# Nanobody variants against a Bacillales MaoC-like protein

A tryptophan on a β-strand marked the binding site on this MaoC-like domain-containing protein from Bacillales, with a loop aspartate and a stretch of exposed strand backbone nearby. All structures and binding effects described here were computed rather than measured and, however plausible, remain predictions.

Target sequence: MRHWLGKPVIVYLGEPPYVTLRGVLRKWDAAAGRIVVGHQETGIPIRNIAVIKALAPKERALPPVLHSVGYIMKDRLQFDNAVYFKSAVTVWKGDRLIALNTTLVSHTKGSVTLEDGRTLVKSTHLFVVRSLRG

Starting nanobody: EVQLVESGGGLVQPGGSLRLSCAASGFTFSNSDVIGWVRRAPGKGEELVAYISLSSGRTDYADSVKGRFTISADISKNTAYLQMNSLRVEDTAVYYCAKMTMGKTHVHYHWGQGTLVTVSS

Co-folded model of the target and the binder:
Amino acid sequence: MRHWLGKPVIVYLGEPPYVTLRGVLRKWDAAAGRIVVGHQETGIPIRNIAVIKALAPKERALPPVLHSVGYIMKDRLQFDNAVYFKSAVTVWKGDRLIALNTTLVSHTKGSVTLEDGRTLVKSTHLFVVRSLRG
Amino acid sequence: EVQLVESGGGLVQPGGSLRLSCAASGFTFSNSDVIGWVRRAPGKGEELVAYISLSSGRTDYADSVKGRFTISADISKNTAYLQMNSLRVEDTAVYYCAKMTMGKTHVHYHWGQGTLVTVSS
Repeated sequence: MRHWLGKPVIVYLGEPPYVTLRGVLRKWDAAAGRIVVGHQETGIPIRNIAVIKALAPKERALPPVLHSVGYIMKDRLQFDNAVYFKSAVTVWKGDRLIALNTTLVSHTKGSVTLEDGRTLVKSTHLFVVRSLRG
Repeated sequence: EVQLVESGGGLVQPGGSLRLSCAASGFTFSNSDVIGWVRRAPGKGEELVAYISLSSGRTDYADSVKGRFTISADISKNTAYLQMNSLRVEDTAVYYCAKMTMGKTHVHYHWGQGTLVTVSS
């Protein structure tokens, strides 16, 4: 069993297309069946882990950012990436917050389908992601 | 430095009440802001609990808290509030205050440090 305790890691969850988490591996709790990752001490059930990789020094995990800027998605690539990576997306209609940190299932030129099944119009909604490329 | 500071968390029994406060420091709330409360339960993702649009006064709530929680804001005191009544064990979480401001190409988020609410008999 590989042991990266105290080192920055990337954790791949579930099945392709993988969801990933980055952070320092703080605890390997075999008795509880989970690991703890990052400054916010996120608990991850071991059964949900597909792969753990050590981050190279230049790939070092960024600290959690609670005070951040969201990027309004406009380009097809941003929507493609958000669907593929299961990015956390926040959806607005004017000043109305429609969804916080939801996942996109699919999109077309004019619409987006959320994980809860709603299909929303791109021209009247803003889709906000935490990374520039979606 | 811009800061949001949450307070009012603690240990409470099921059926009890707590009032959370979120005070702004280093800036003032404006009518273009949306103020929200987001909670993160152990081992779970973020859930929007409530928000208030300062421009329209619109409020909305997660289905899980409707009828039990009330969000409000006092712009003159730079403070937002979350009144939590009829608390349940599943309301146990760290509660974060967020200020969200819509820009042309970006949305600006400012988050507090969080305050822990524990509901336990």

Numbering runs sequentially along each chain, without an antibody scheme. In the starting model, the nanobody's Val34, Met100 and Met102 gathered around target Trp92. Its CDR2 serines hydrogen-bonded to target Asp95, while its CDR3 paired backbone to backbone with target Ser68, Gly70 and Ile72. Every swap was in the nanobody, and each variant was compared with the parent, meaning the best design up to that point.

## Met102→Phe/His110→Tyr

In CDR3, Met102 lay against target Trp92 and Leu126, and His110 touched and hydrogen-bonded to target His67. The variant scored above the start and became the parent. Phe102 kept both neighbours, and Tyr110 met His67 without the hydrogen bond. Broader rings may have helped, but the pose also shifted and added framework contacts, so neither swap could be credited alone.

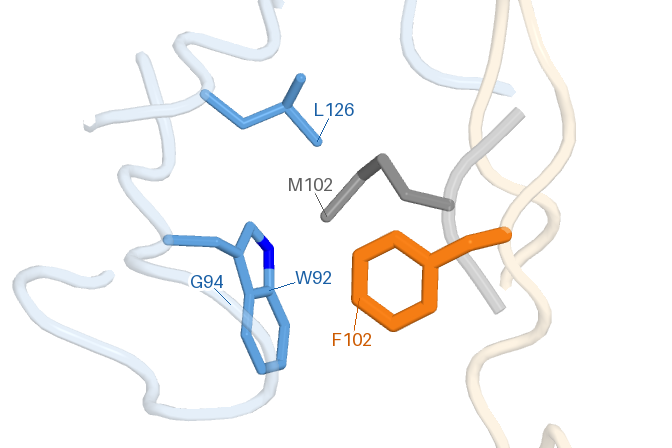
Met102→Phe near target Trp92 and Leu126, with the old side chain gray, the new one orange and target residues blue. The close-ups each come from a single predicted structure, whose polar contacts are dashed; a bond that most other predictions lack is treated as absent in the text.

## Arg58→Phe/Met100→Phe

Arg58 in CDR2 sat against the like-charged target Arg96, while Met100 in CDR3 touched target Trp92. This pair scored above the parent and was carried forward. Each phenylalanine kept its predecessor's partner. Relief of charge repulsion, aromatic packing on the tryptophan, or both could have accounted for the gain.

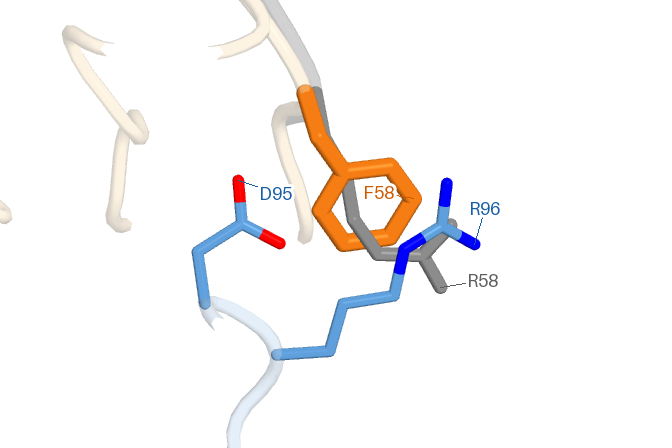
Arg58→Phe beside target Asp95 and Arg96.

## Phe100→Tyr/Tyr110→Asp

Phe100 rested on target Trp92, and Tyr110 covered target Val65 and His67. The result scored below the parent. Tyr100 still reached the tryptophan, but Asp110 held no lasting contact, and the binder's His108 let go of target His67. A short, charged side chain was probably a poor substitute for the ring on this patch.

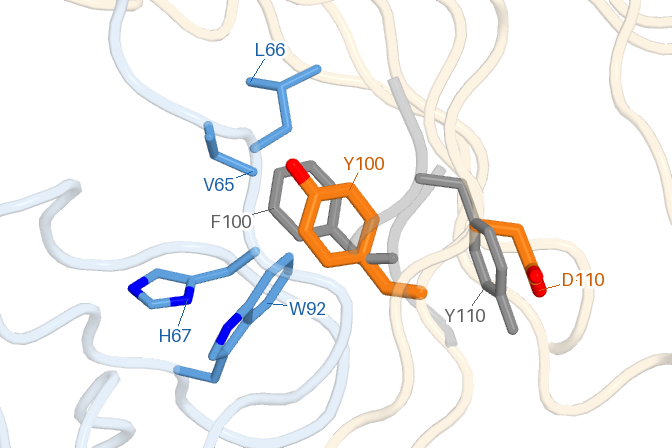
Tyr110→Asp and Phe100→Tyr with target Val65, His67 and Trp92.

## Ser55→Ile/Ser56→Ile

Both CDR2 serines donated hydrogen bonds to target Asp95. With isoleucines in their place, the design scored below the parent. Ile55 leaned on the aspartate and Ile56 only grazed it. Trading both hydroxyls for hydrocarbon likely left the carboxylate short of polar partners.

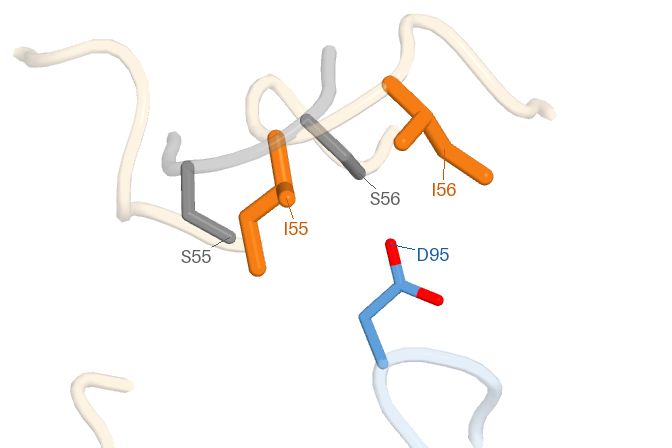
Ser55→Ile and Ser56→Ile around target Asp95.

## Ser53→Phe/Phe58→Ile

Ser53 in CDR2 nestled against target Asp95 and hydrogen-bonded to it, while Phe58 lay along target Arg96. The variant scored below the parent. Phe53 contacted target Trp92 and Asp95, and Ile58 also met Asp95, but binder positions 53 and 55 lost their bonds to it. The new packing apparently did not repay that loss.

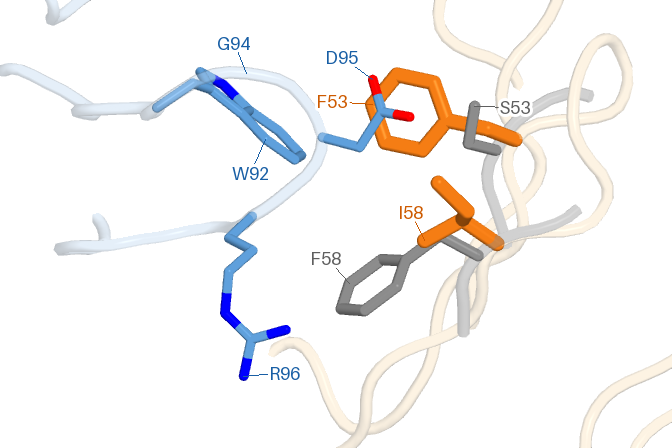
Ser53→Phe and Phe58→Ile among target Trp92, Asp95 and Arg96.

## Ser53→Lys/Phe58→Trp

The same serine on target Asp95 and ring on target Arg96 were replaced by larger residues. This combination scored far below the parent. Lys53 formed a salt bridge with Asp95 and Trp58 stayed on Arg96, yet the binder's Ser55 and Ser56 both lost their hydrogen bonds. The added bulk may have disturbed the loop's fit despite the complementary charge.

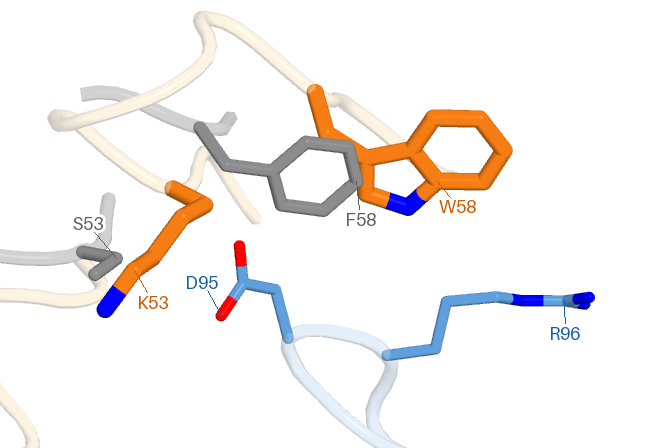
Ser53→Lys and Phe58→Trp facing target Asp95 and Arg96.

## Ser53→Gln/Tyr109→Asp

Ser53 bonded to target Asp95, and Tyr109 in CDR3 paired with the backbone of target Ser68. Together the swaps scored below the parent. Gln53 retained a bond to Asp95, although the binder's Ser56 lost its own. Asp109 kept the pairing and added a hydrogen bond to Ser68 and a salt bridge to target Arg130. These gains may not have covered the cost of taking a charge out of water.

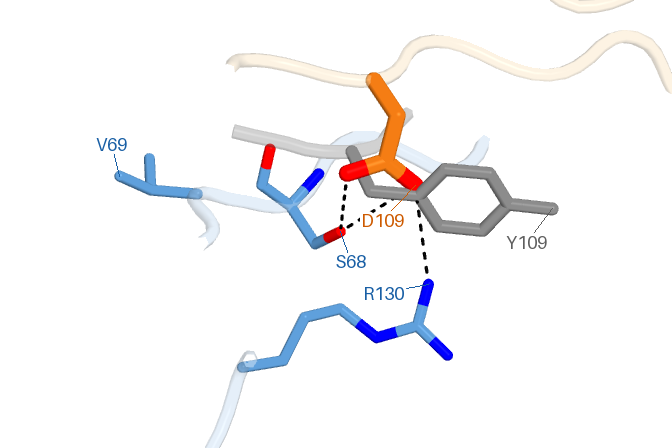
Tyr109→Asp near target Ser68 and Arg130.

## Ser53→His/Lys104→Trp

Whereas Ser53 held target Asp95 closely, Lys104 in CDR3 merely brushed target Ile72 and Lys74. The variant scored below the parent. Trp104 remained just as peripheral, His53 bonded to the aspartate's backbone, and the binder's Ser55 lost its bond. The rearrangement in CDR2 seemed the likelier cause.

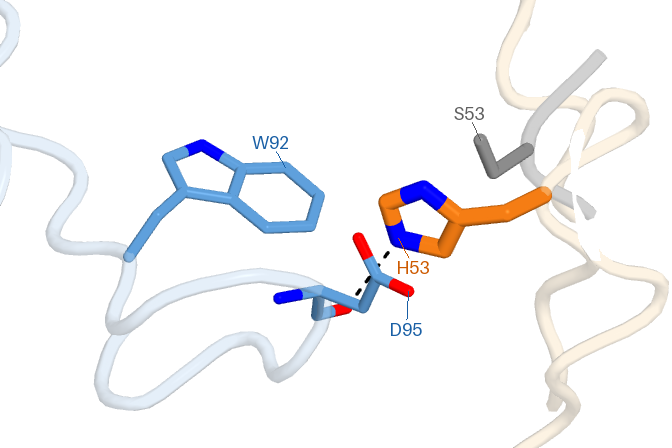
Ser53→His with target Trp92 and Asp95.

## Phe100→Tyr/Phe102→Tyr

Both phenylalanines touched target Trp92, and Phe102 also reached target Leu126. Adding a hydroxyl to each gave a design that scored below the parent. Tyr102 kept its contacts and hydrogen-bonded to Trp92, but Tyr100 no longer engaged the target consistently. Both variants carrying Tyr100 had lost ground, suggesting that a nonpolar ring suited this spot better.

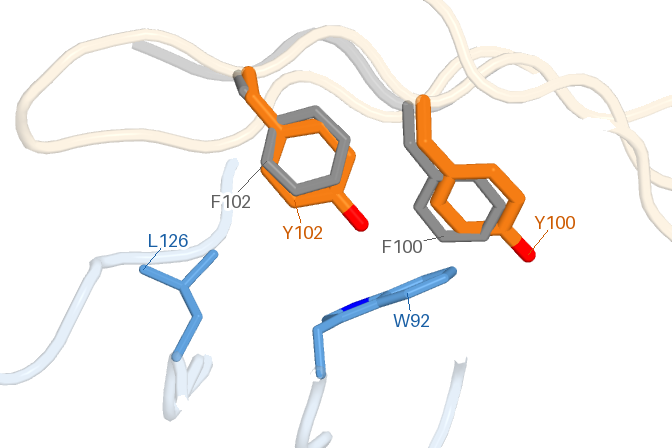
Phe102→Tyr and Phe100→Tyr beside target Trp92 and Leu126.

## Val34→Trp/Val107→Thr

Val34 in CDR1 touched target Trp92, while Val107 in CDR3 paired with target Gly70 and lay against target Ile72 and Val128. This pair scored below the parent. Thr107 preserved those contacts but placed a hydroxyl among nonpolar neighbours. Trp34 extended to target Asp95 and may have crowded the binder's Ser53 and Ser55, which lost their bonds there.

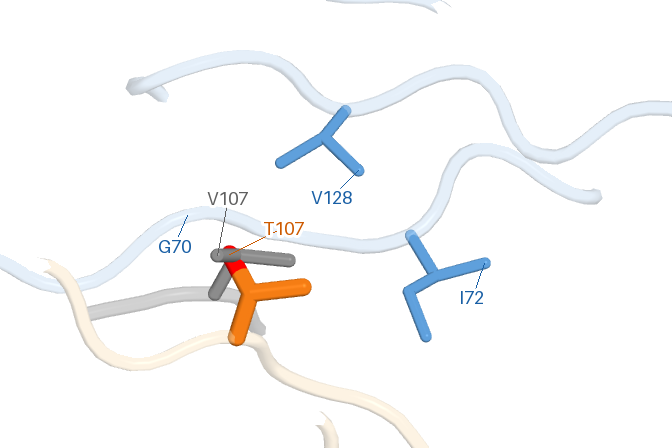
Val107→Thr among target Gly70, Ile72 and Val128.

## Lys104→Val/Thr105→Lys

Lys104 skimmed target Ile72 and Lys74, and Thr105 made a backbone bond with Ile72. The variant scored about level with the parent, which was retained. Val104 stayed marginal and Lys105 made the same bond. These side chains probably mattered little because the main chain supplied the contact.

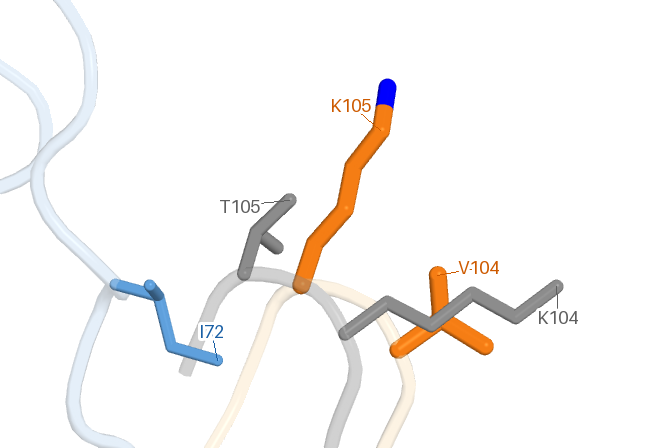
Thr105→Lys and Lys104→Val near target Ile72, with the old binder overlaid on the new pose.

## Tyr51→His/Phe58→Asp

Tyr51 in CDR2 touched target Leu97 and hydrogen-bonded to its backbone, while Phe58 contacted target Arg96. Scoring roughly even with the parent, this variant did not replace it. His51 reproduced both interactions with Leu97, whereas Asp58 found no stable partner. An aromatic ring at position 58 therefore looked dispensable, at least in this pairing.

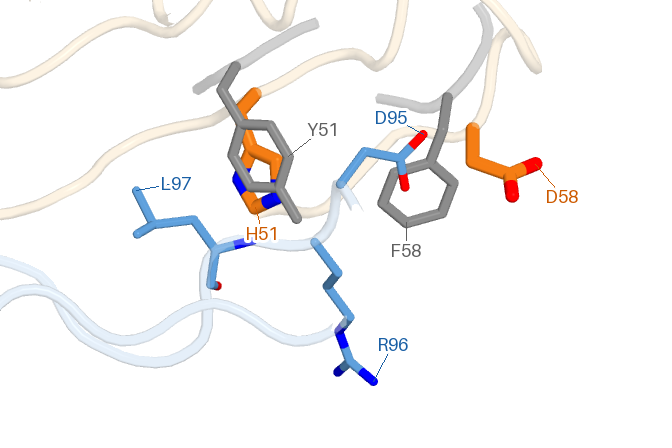
Tyr51→His and Phe58→Asp along target Asp95, Arg96 and Leu97.

## Ser55→Tyr/Phe102→Met

Ser55 hydrogen-bonded to target Asp95, and Phe102 spanned target Trp92 and Leu126. The variant scored above the parent and took its place. Tyr55 hardly reached the aspartate, and the restored Met102 touched only Trp92. Elsewhere, the binder's Leu48 and Phe100 gained contact with target Leu97, and its Glu46 bonded to target Asn101. The swapped residues' own contacts did not explain the improvement.

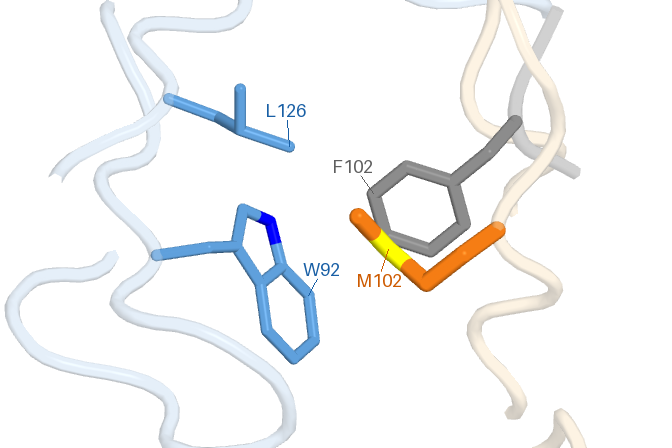
Phe102→Met next to target Trp92 and Leu126.

## Ser53→Pro/Val107→Ile

In the new parent, Ser53 still bonded to target Asp95, and Val107 paired with target Gly70 while touching target Val128. These swaps scored below it. Ile107 kept its contacts and additionally reached target Trp92, but Pro53 met the aspartate without a hydrogen bond. Proline has no donor and restricts the backbone, either of which could have hurt.

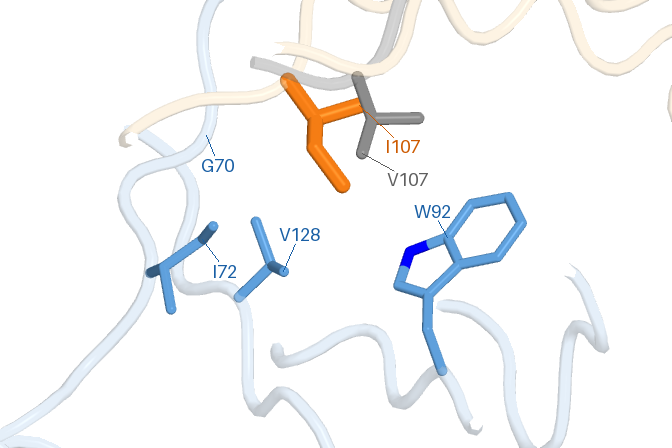
Val107→Ile with target Gly70, Trp92 and Val128.

## Tyr51→Phe/Ser53→Met

Tyr51 lay across target Arg96 and Leu97, bonding to the latter's backbone, and Ser53 bonded to target Asp95. Without these two hydroxyls, the design scored far below the parent. Phe51 and Met53 remained in contact, but both bonds vanished, as did that of the binder's Ser56. CDR2 had presumably lost its polar anchoring.

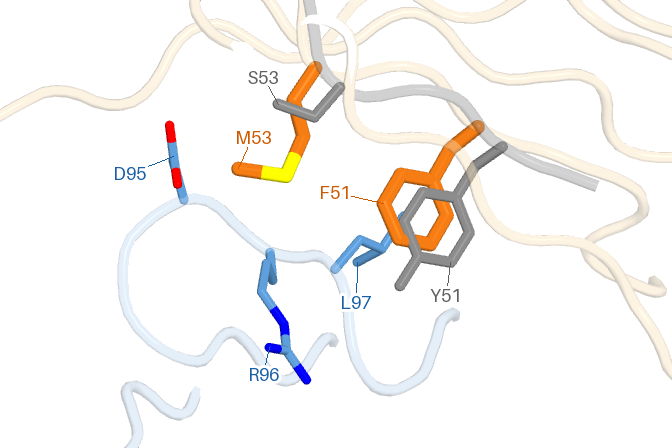
Tyr51→Phe and Ser53→Met beside target Asp95, Arg96 and Leu97.

## Ser53→Thr/Tyr109→Leu

Ser53 engaged target Asp95, and Tyr109 paired with the main chain of target Ser68. The variant scored below the parent. Leu109 maintained the pairing, while Thr53 touched the aspartate without bonding to it. Threonine's extra methyl may have misdirected the hydroxyl, though a cost from losing the tyrosine could not be excluded.

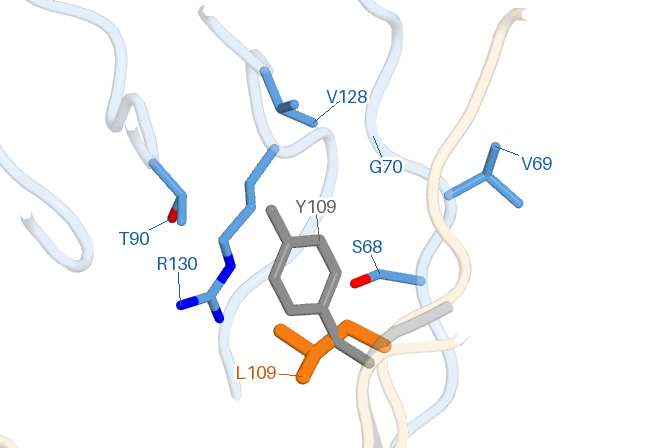
Tyr109→Leu near target Ser68, Thr90, Val128 and Arg130.

## Tyr51→Ile/Tyr110→Ser

Tyr51 contacted target Arg96 and Leu97, and Tyr110 rested on target Val65 and His67. The design with both rings removed scored below the parent. Ile51 touched Leu97 but lacked the bond to its backbone, and Ser110 exchanged packing for a hydrogen bond to His67. Either loss could have contributed.

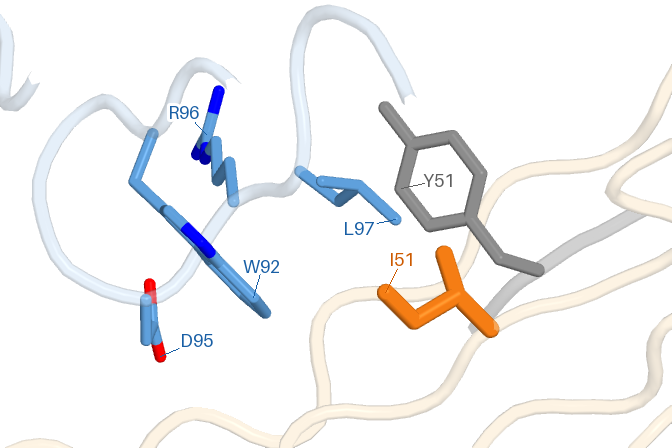
Tyr51→Ile with target Trp92, Arg96 and Leu97.

## Tyr51→Lys/Tyr55→Asp

Tyr51 bonded to the backbone of target Leu97 and touched target Arg96, while Tyr55 sat at the fringe of target Asp95. This variant scored below the parent. Lys51 kept only its packing against Leu97, Asp55 had no persistent contact, and the binder's Ser53 switched to the backbone of Asp95. The missing bond and repulsion between the aspartates were both plausible causes.

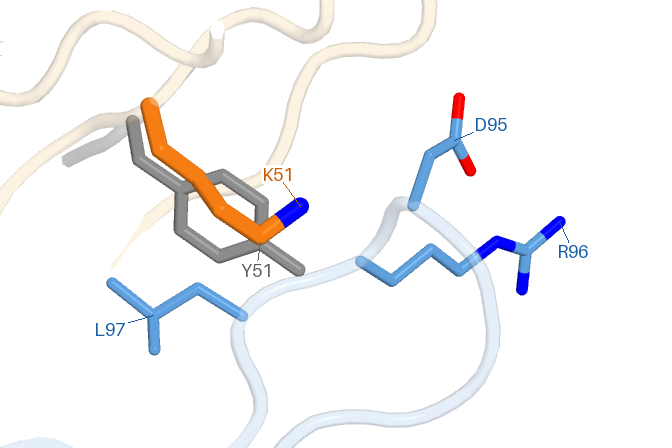
Tyr51→Lys facing target Asp95, Arg96 and Leu97.

## Ser55→Tyr/Arg58→Phe/Met100→Phe/His110→Tyr

The best design overall came from the Ser55→Tyr/Phe102→Met variant and carried these four net changes. It scored far above the start, and its interface was predicted with moderate confidence.

Final nanobody: EVQLVESGGGLVQPGGSLRLSCAASGFTFSNSDVIGWVRRAPGKGEELVAYISLYSGFTDYADSVKGRFTISADISKNTAYLQMNSLRVEDTAVYYCAKFTMGKTHVHYYWGQGTLVTVSS

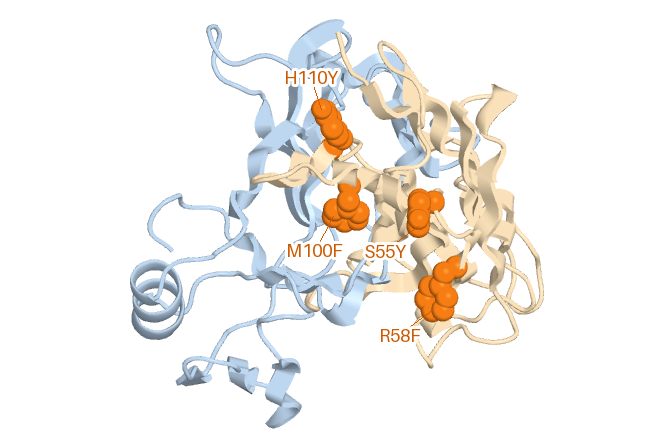
The whole final complex, with the target pale blue, the binder pale orange and side chains that differ from the start as orange spheres.

## What the target wants from a binder

Because swaps came in pairs, preferences at single positions remained inferences. In CDR2, the predictions favored a small hydrogen-bond donor at position 53, supported by Ser56, facing target Asp95. Every variant that replaced Ser53 scored below its parent. Position 51 did best with a ring able to bond to the backbone of target Leu97, either tyrosine or histidine. Position 55 accepted tyrosine, and position 58 appeared better without a positive charge beside target Arg96.

In CDR3, the predictions favored nonpolar side chains around target Trp92, with phenylalanine at 100 and methionine or phenylalanine at 102, alongside a compact Val34 from CDR1. Positions 105, 107 and 109 carried the backbone pairing with the target strand, and no variant replacing Val107 or Tyr109 improved on its parent. Tyrosine at 110 suited the patch formed by target Val65 and His67.

The modelled results argued against enlarging Ser53, stripping CDR2 of its hydrogen-bond donors, adding a hydroxyl at position 100 or shrinking position 110. A new salt bridge was not enough to improve predicted binding in variants that also weakened the serine network around target Asp95.